The target is an adhesin from Bacillus, possibly a single domain of it, and the binder is a nanobody of 120 residues. All structures and binding verdicts here come from computation, and none from experiment.

Target sequence: MVITESAKQMLTRIIKEQNADGIRFYFAGQGCCGPQLGITLDAPEADDEIKVINGIQVAFDKRILNMTTDVTLDQQGGQLALLGGGDNGCC

Starting design: QVQLQESGGGLVQPGGSLRLSCAASGSIAGYLRLGWYRQAPGKQREQVATILGLEYTNYADSVKGRFTISRDNAKNTVYLQMNSLKPEDTAVYYCNASKNLFPPPEDQSWGQGTQVTVSS

This is the structural model for those sequences.
């Protein structure tokens, strides 16, 4: 997983505003294209895999960890974007 | 989940202004993603403006320079200031909130909507 410098700048400020330690990729339920994920500032859960990526502490729910392997977390026009992760034609 | 109620819609002439308000039933301080969406008849709902955290705003190209999103955590309210209104801005406007930075649709709270009509 890659976090761009522009995403790092945004995330660092939001993490500080909220007095958090990092971000968490969480399992958001089953969608029509497979597991869905979200990003929150909640503390890591006991079974999470924790990494430091571009200076950001990132916790991963094990159910979605494989979905994040080839993903780039970027900032586009003041919004977070998840880029990459392979090809699919679902939904 | 927080309950959201929009107000401030109405009928306005082209070139006019409206300020939409979205009152939350509880604290919005922990709501990381707040936004306004709109849906015109026969069209899909589209994003109009979002605010991520306290300061990261994003606007649809069609409203940049005319609309301003803001949040007032003390009043648990989100605003959309709409200036230089055009007939194509006619739609139902929905407030949206999530505690998450990148929420799926089911982790988002929606208001009931307020009608904005721009017509002479």
């Amino acid at each position: 997983m890659v976090i761009t410098e522009s995403a790092k700048q945004m995330l660092t400020r939001i993490i500080k505003e909220q007095n958090a330690d990092g971000i968490r990729f969480y399992f958001a339920g089953q969608g029509c294209c497979g597991p869905q994920l979200g990003i929150t500032l909640d503390a890591p859960e006991a079974d999470d895999e924790i990494k430091v990526i571009n200076g950001i502490q990132v916790a991963f729910d094990k159910r979605i960890l494989n979905m994040t392997t080839d993903v780039t977390l970027d900032q586009q026009g003041g919004q977070l974007a998840l880029l990459g992760g392979g090809d699919n034609g679902c939904c | 989940q927080v309950q959201l109620q929009e107000s401030g819609g109405g009928l306005v002439q082209p070139g006019g202004s409206l300020r939409l308000s979205c009152a939350a039933s509880g604290s919005i301080a922990g709501y990381l993603r707040l936004g306004w969406y709109r849906q015109a008849p026969g069209k899909q709902r589209e994003q109009v403006a979002t605010i991520l955290g306290l300061e990261y705003t994003n606007y649809a190209d069609s409203v940049k320079g005319r609309f301003t999103i803001s949040r007032d955590n003390a009043k648990n309210t989100v605003y959309l200031q709409m200036n230089s209104l055009k007939p194509e801005d006619t739609a139902v406007y929905y407030c949206n909130a999530s505690k998450n930075l990148f929420p799926p649709p089911e982790d988002q709270s929606w208001g009931q909507g307020t009608q904005v009509t721009v017509s002479s």

Residues are numbered sequentially along each chain, not by an antibody scheme. The binder's CDR2 lies against a target helix bearing Met10, Arg13 and Glu17, and reaches target Gly77 and Gln79. CDR3 pairs its backbone with the target strand at Ile39 and touches Tyr26, while CDR1 rests on Gln18 and Leu41. Each step makes one or more swaps in the template, the best design so far.

Problem. Binder Leu54, in CDR2, lies against target Glu17 and hydrogen-bonds to it through the backbone. Is Leu54Tyr predicted to improve binding, or is it a liability?

Solution. Neither; it is predicted to be neutral. Tyrosine still leans on Glu17 but loses the hydrogen bond, and the ring finds no new partner.

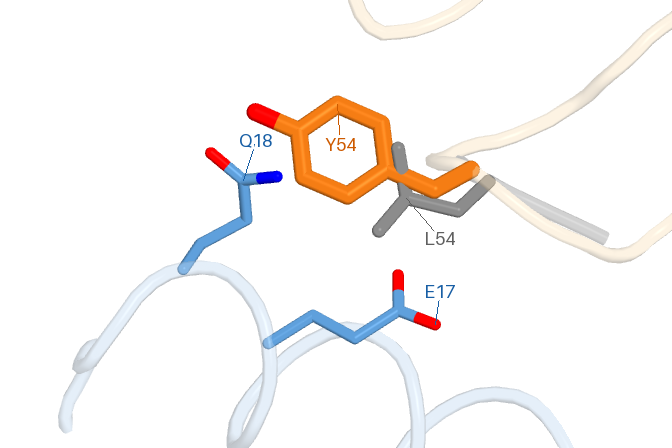
Leu54Tyr beside target Glu17 and Gln18, with the old side chain gray, the new one orange and target residues blue. Throughout, dashed lines are the polar contacts of just the one model drawn; the text counts only contacts that most of the models share.

Problem. Binder Asn100, in CDR3, hydrogen-bonds to target Tyr26 and Thr40 and rests on Tyr26. How does Asn100Gly compare with the template in predicted affinity?

Solution. It matches the template closely. Glycine only grazes Ile39 and Thr40, while binder Phe102 gains contact with target Leu73 and Ala81. Asparagine's hydrogen bonds apparently bring little net benefit.

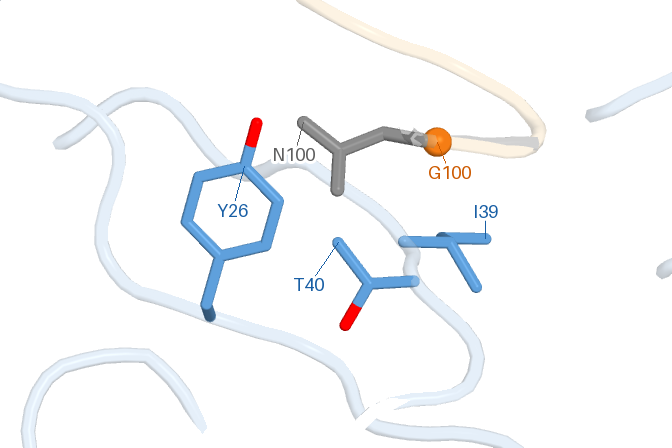
Asn100Gly with target Tyr26, Ile39 and Thr40.

Problem. Binder Tyr56, in CDR2, covers target Met10 and Arg13. How would you characterise the impact of Tyr56Phe on the bound state?

Solution. The modelled bound state is about as stable as before. Phenylalanine keeps both contacts and adds Ile14, suggesting that the hydroxyl is dispensable.

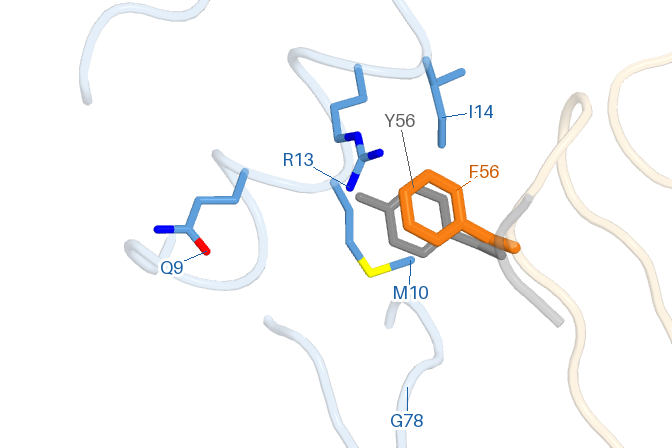
Tyr56Phe with target Met10, Arg13 and Ile14.

Problem. Binder Asn100 has hydrogen bonds to target Tyr26 and Thr40. Tell me whether Asn100Leu affects binding.

Solution. It seems to: predicted binding weakens. Leucine touches Tyr26 without either bond, and binder Asn58 loses its bond to target Gly77. Glycine gave up the Tyr26 and Thr40 bonds harmlessly, so the likelier trouble is nonpolar bulk among polar groups.

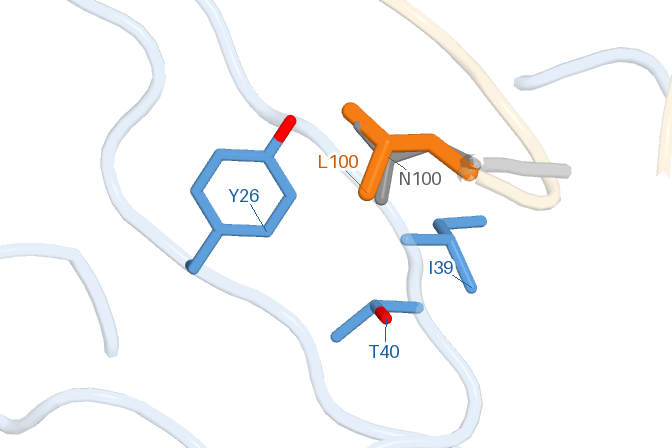
Asn100Leu with target Tyr26, Ile39 and Thr40.

Problem. Binder Leu54 sits against target Glu17, with a backbone hydrogen bond to it. Does Leu54Asp help or hinder?

Solution. It is predicted to do neither. Aspartate keeps the contact and the bond, although it brings a negative charge close to the glutamate. Solvent may screen that repulsion.

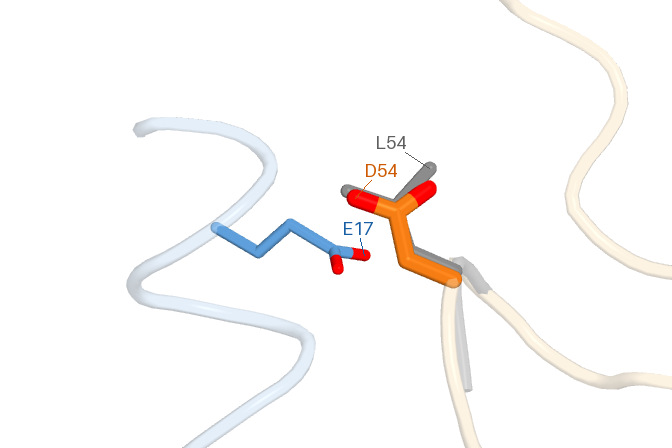
Leu54Asp beside target Glu17.

Problem. Binder Thr50, in CDR2, only brushes target Gln79. How does Thr50Trp compare with the template?

Solution. Predicted affinity is about level. Tryptophan lies on Gly78 and Gln79 and hydrogen-bonds to the Gly78 backbone. However, binder Glu55 loses its salt bridge to Arg13, and Asn58 its bond to Gly77, so gains and losses may cancel.

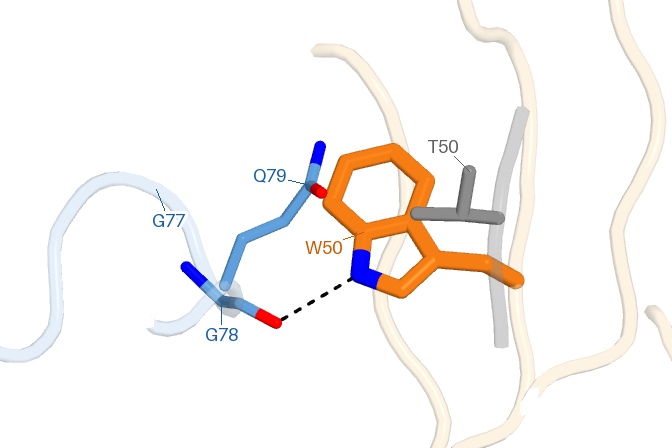
Thr50Trp with target Gly77, Gly78 and Gln79.

Problem. Binder Leu101, in CDR3, nestles among target Ile14, Ile39, Leu41 and Leu80, pairing backbones with Ile39. What does Leu101Lys do to the bound state?

Solution. The bound state is predicted to be greatly destabilised. No reliable pose emerges, so there are no new contacts to read. Burying a charge among these hydrophobic side chains is probably too costly.

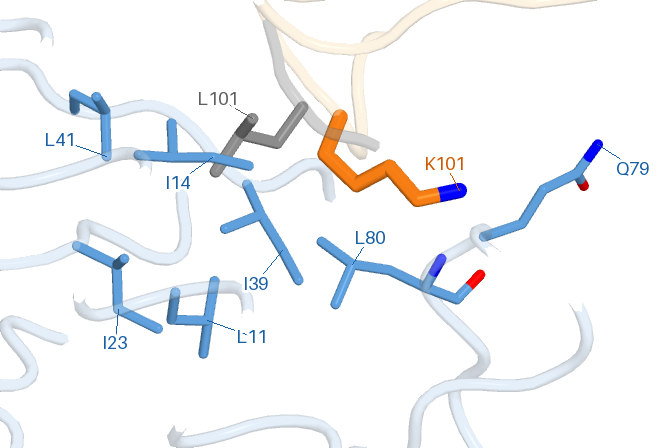
Leu101Lys laid onto the earlier design's pose, with target Ile14, Ile39, Leu41 and Leu80.

Problem. Binder Thr50 has only marginal contact with target Gln79. Tell me whether Thr50Asn affects binding.

Solution. It doesn't appear to, by prediction. Asparagine hardly reaches Gln79 either. With tryptophan also tolerated, this position seems peripheral.

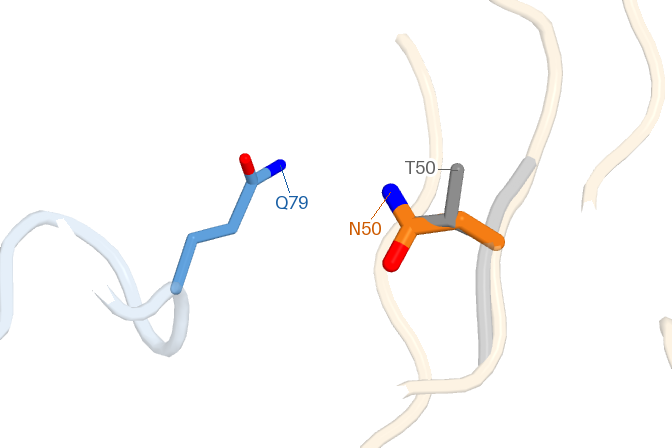
Thr50Asn beside target Gln79.

Problem. Binder Glu55, in CDR2, forms a salt bridge with target Arg13 while lying near the like charge of Glu17. Is Glu55Asp an improvement or a liability?

Solution. Neither; the prediction is neutral. The shorter acid keeps both the attraction and the repulsion, which probably explains why little changes.

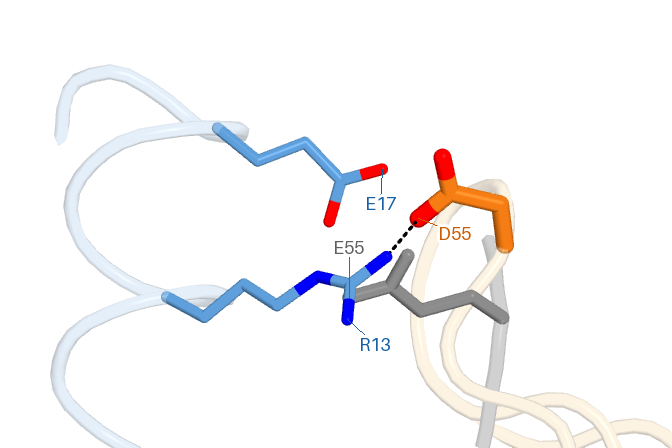
Glu55Asp with target Arg13 and Glu17.

Problem. Binder Ala29, in CDR1, grazes target Gln18. Phe102, in CDR3, pairs backbones with target Ile39 and presses on Ile39, Leu80 and Leu82. How does Ala29Ser/Phe102Gln compare with the template?

Solution. The two are close in predicted affinity. Ser29 makes a backbone hydrogen bond to Gln18. Gln102 keeps its pairing and contact with Ile39 but leaves both leucines. One swap may offset the other, though this step cannot separate them.

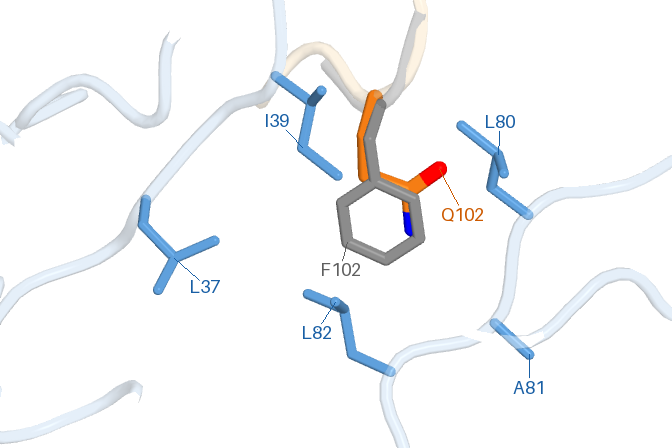
Phe102Gln with target Ile39, Leu80 and Leu82.

Problem. Binder Phe102 holds target Ile39 by backbone and side chain, and touches Leu80 and Leu82. How would you characterise the impact of Phe102Pro?

Solution. The modelled bound state is destabilised. Proline loses these contacts, making only a backbone hydrogen bond to Tyr26, and binder Leu101 loses its packing with Ile14 and Ile39. Proline has no backbone NH to donate, so it probably disrupts the strand pairing that glutamine preserved.

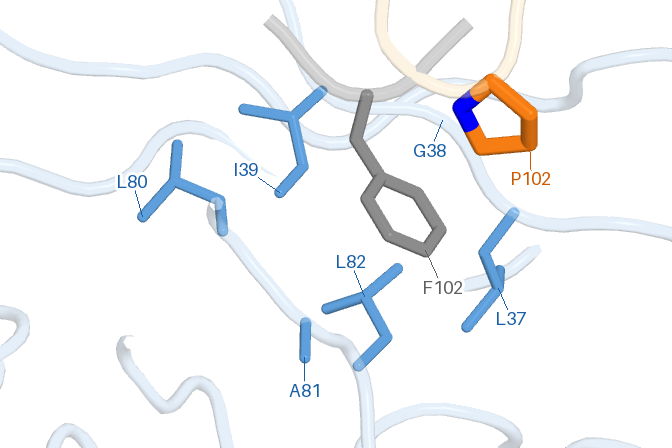
Phe102Pro with target Ile39, Leu80 and Leu82.

Problem. Binder Lys99, in CDR3, scarcely meets target Thr40. Tell me whether Lys99Pro affects binding.

Solution. Predicted binding doesn't appear to change. Pro99 has no consistent target contact. Proline is presumably tolerated here because this position is outside the strand pairing.

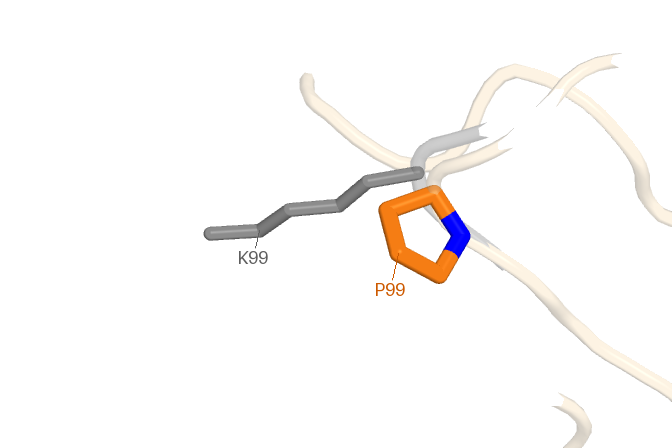
Lys99Pro, with no target residue near enough to draw.

Problem. Binder Asn100 rests on target Tyr26 and hydrogen-bonds to it and to Thr40. Does Asn100Ser improve binding, or is it a liability?

Solution. It improves predicted binding greatly and becomes the template. Serine keeps the contact and bond with Tyr26, and exchanges the Thr40 bond for one to the Ile39 backbone. Its short hydroxyl side chain probably fits close to the strand, reinforcing the pairing in a way that glycine and leucine cannot.

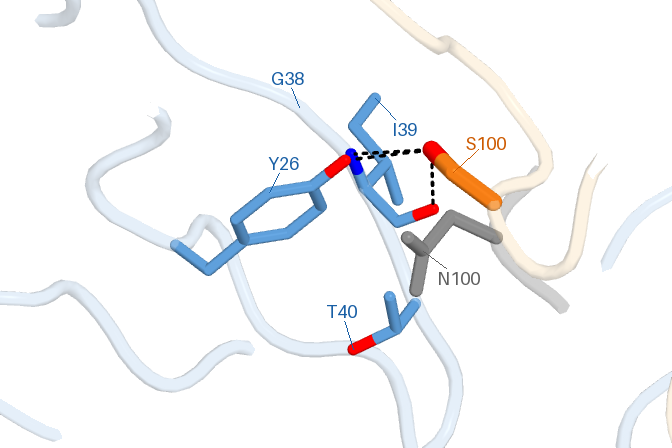
Asn100Ser with target Tyr26, Ile39 and Thr40.

Problem. Binder Ser100 now bridges target Tyr26 and the Ile39 backbone. How does Ser100Asp compare with the template in predicted affinity?

Solution. It falls short. Aspartate keeps Tyr26 but loses the Ile39 bond, and binder Asp107 loses its own bond to Tyr26. A carboxylate cannot donate a hydrogen bond as serine does, and it may also repel Asp107.

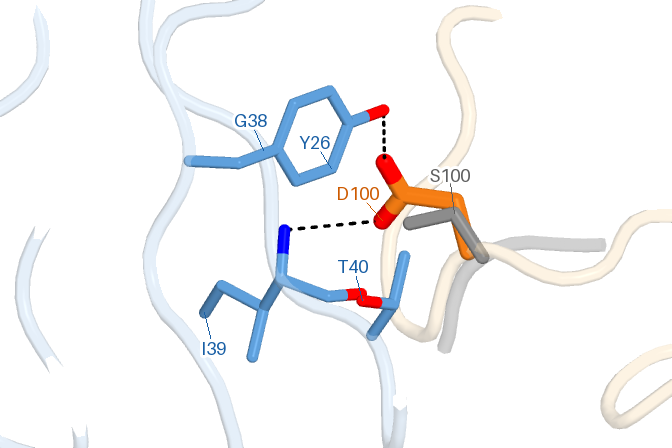
Ser100Asp with target Tyr26, Ile39 and Thr40.

Problem. Binder Leu32, in CDR1, touches target Gln18 and Leu41. In this template, Phe102 lies against target Leu37, Ile39, Leu80, Ala81 and Leu82. What is the impact of Leu32Trp/Phe102Asp on the bound state?

Solution. It is predicted to be severely destabilised. Trp32 keeps leucine's contacts and adds hydrogen bonds to Thr40 and Asp42. Asp102 bonds to the Leu82 backbone but packs only against Leu80, and binder Leu54 comes away from Glu17. A charge on this hydrophobic patch is a plausible cause, but neither swap is tested alone.

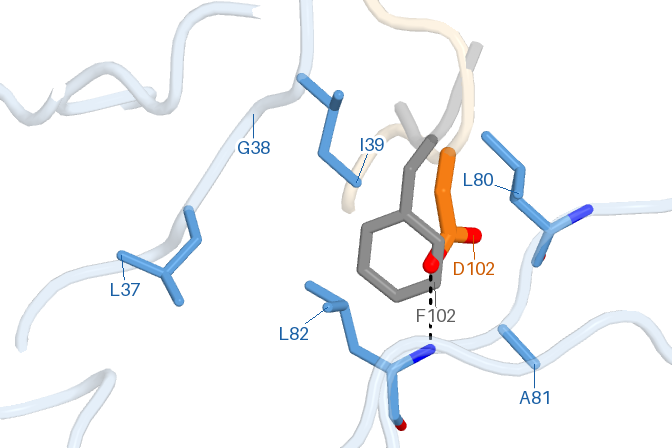
Phe102Asp with target Leu37, Ile39, Leu80, Ala81 and Leu82.

Problem. Binder Tyr56 lies over target Met10 and Arg13. Tell me whether Tyr56Leu affects binding.

Solution. It doesn't appear to in the model. Leucine keeps Met10 and trades Arg13 for Ile14. Together with the phenylalanine result, this suggests that a sizeable nonpolar side chain suffices, aromatic or not.

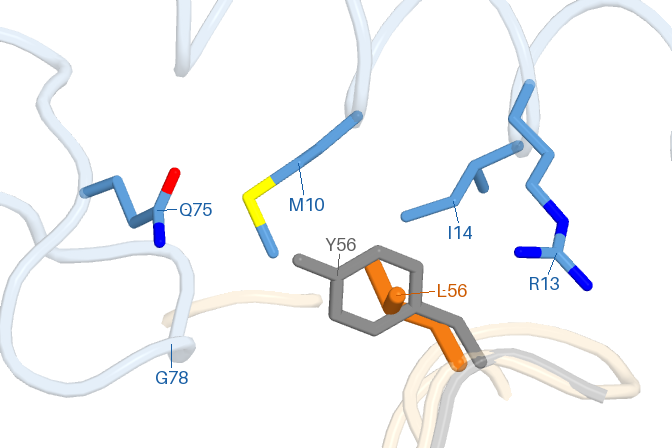
Tyr56Leu with target Met10, Arg13 and Ile14.

Problem. Binder Arg33, in CDR1, hydrogen-bonds to target Gln79 in this template. Does Arg33Tyr help, or is it a liability?

Solution. It is a predicted liability. Tyrosine finds no lasting target contact, and binder Asn58 shifts from Gly77 and Gly78 to a bond with Gln79. The arginine's bond also vanished with Tyr56Leu at no evident cost, so the contacts don't fully explain this result.

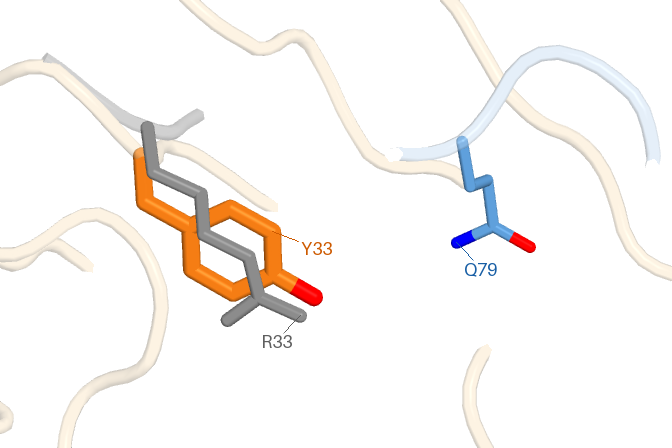
Arg33Tyr beside target Gln79.

Problem. Binder Leu54 leans on target Glu17 and bonds to it through the backbone. How does Leu54Ser compare with the template in predicted affinity?

Solution. It outperforms the template and replaces it. Serine keeps the backbone bond and adds a second hydrogen bond to Glu17, while binder Ala29 gains a backbone bond to Gln18. A small hydroxyl donor probably suits the glutamate, a partnership that neither tyrosine nor aspartate formed.

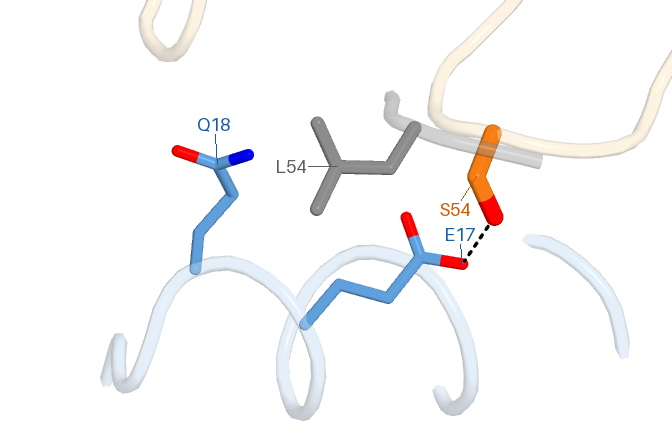
Leu54Ser with target Glu17 and Gln18.

Problem. Binder Leu101 contacts target Ile14, Leu41 and Leu80 and pairs backbones with Ile39. Glu106, also in CDR3, just skims target Ala28. How would you characterise the impact of Leu101Ile/Glu106Ile?

Solution. The modelled bound state is stabilised, and both swaps enter the template. Ile101 keeps the pairing and packs against Ile39, Leu41 and Leu80, while binder Leu52 and Tyr56 take up contact with Ile14. Ile106 still hardly touches Ala28. Isoleucine's preference for strands may help at 101, but the credit cannot be divided between the swaps.

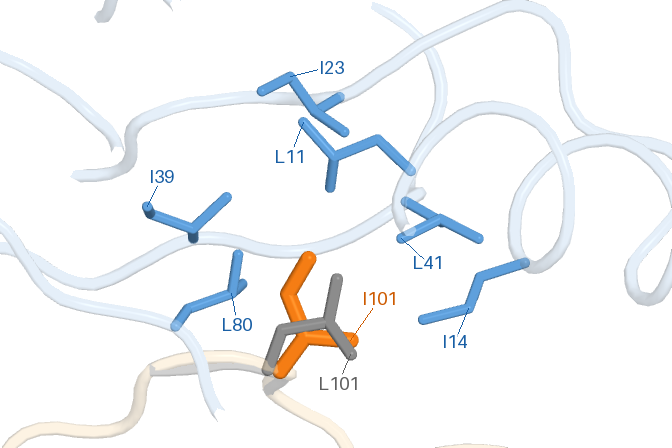
Leu101Ile with target Ile14, Ile39, Leu41 and Leu80.

The best design overall carries Leu54Ser/Asn100Ser/Leu101Ile/Glu106Ile. It is predicted to bind far better than the starting design, with a confidently modelled interface.

Final design: QVQLQESGGGLVQPGGSLRLSCAASGSIAGYLRLGWYRQAPGKQREQVATILGSEYTNYADSVKGRFTISRDNAKNTVYLQMNSLKPEDTAVYYCNASKSIFPPPIDQSWGQGTQVTVSS

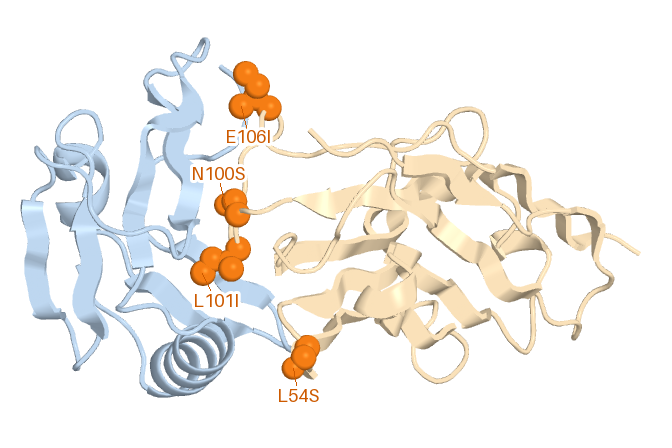
The whole final complex, with the target pale blue, the binder pale orange and side chains that differ from the start as orange spheres.

For this target, the predictions favor a CDR3 that pairs with the Ile39 strand and covers the hydrophobic surface beside it. Binder position 100 does best with serine, which links target Tyr26 to the Ile39 backbone. Position 101 calls for an aliphatic side chain among target Ile39, Leu41 and Leu80. Position 102 seems to need a backbone able to pair, with phenylalanine covering target Leu80 and Leu82, although glutamine is tolerated alongside Ala29Ser.

Along the target helix, the predictions favor serine at binder position 54, facing Glu17. Either acid serves at 55, opposite Arg13, and tyrosine, phenylalanine or leucine serves at 56, over Met10. Positions 50 and 99 accept the swaps tried, while Arg33 is worth keeping. The predictions argue against leucine or aspartate at 100, lysine at 101, proline at 102, tyrosine at 33, and the combination of tryptophan at 32 with aspartate at 102.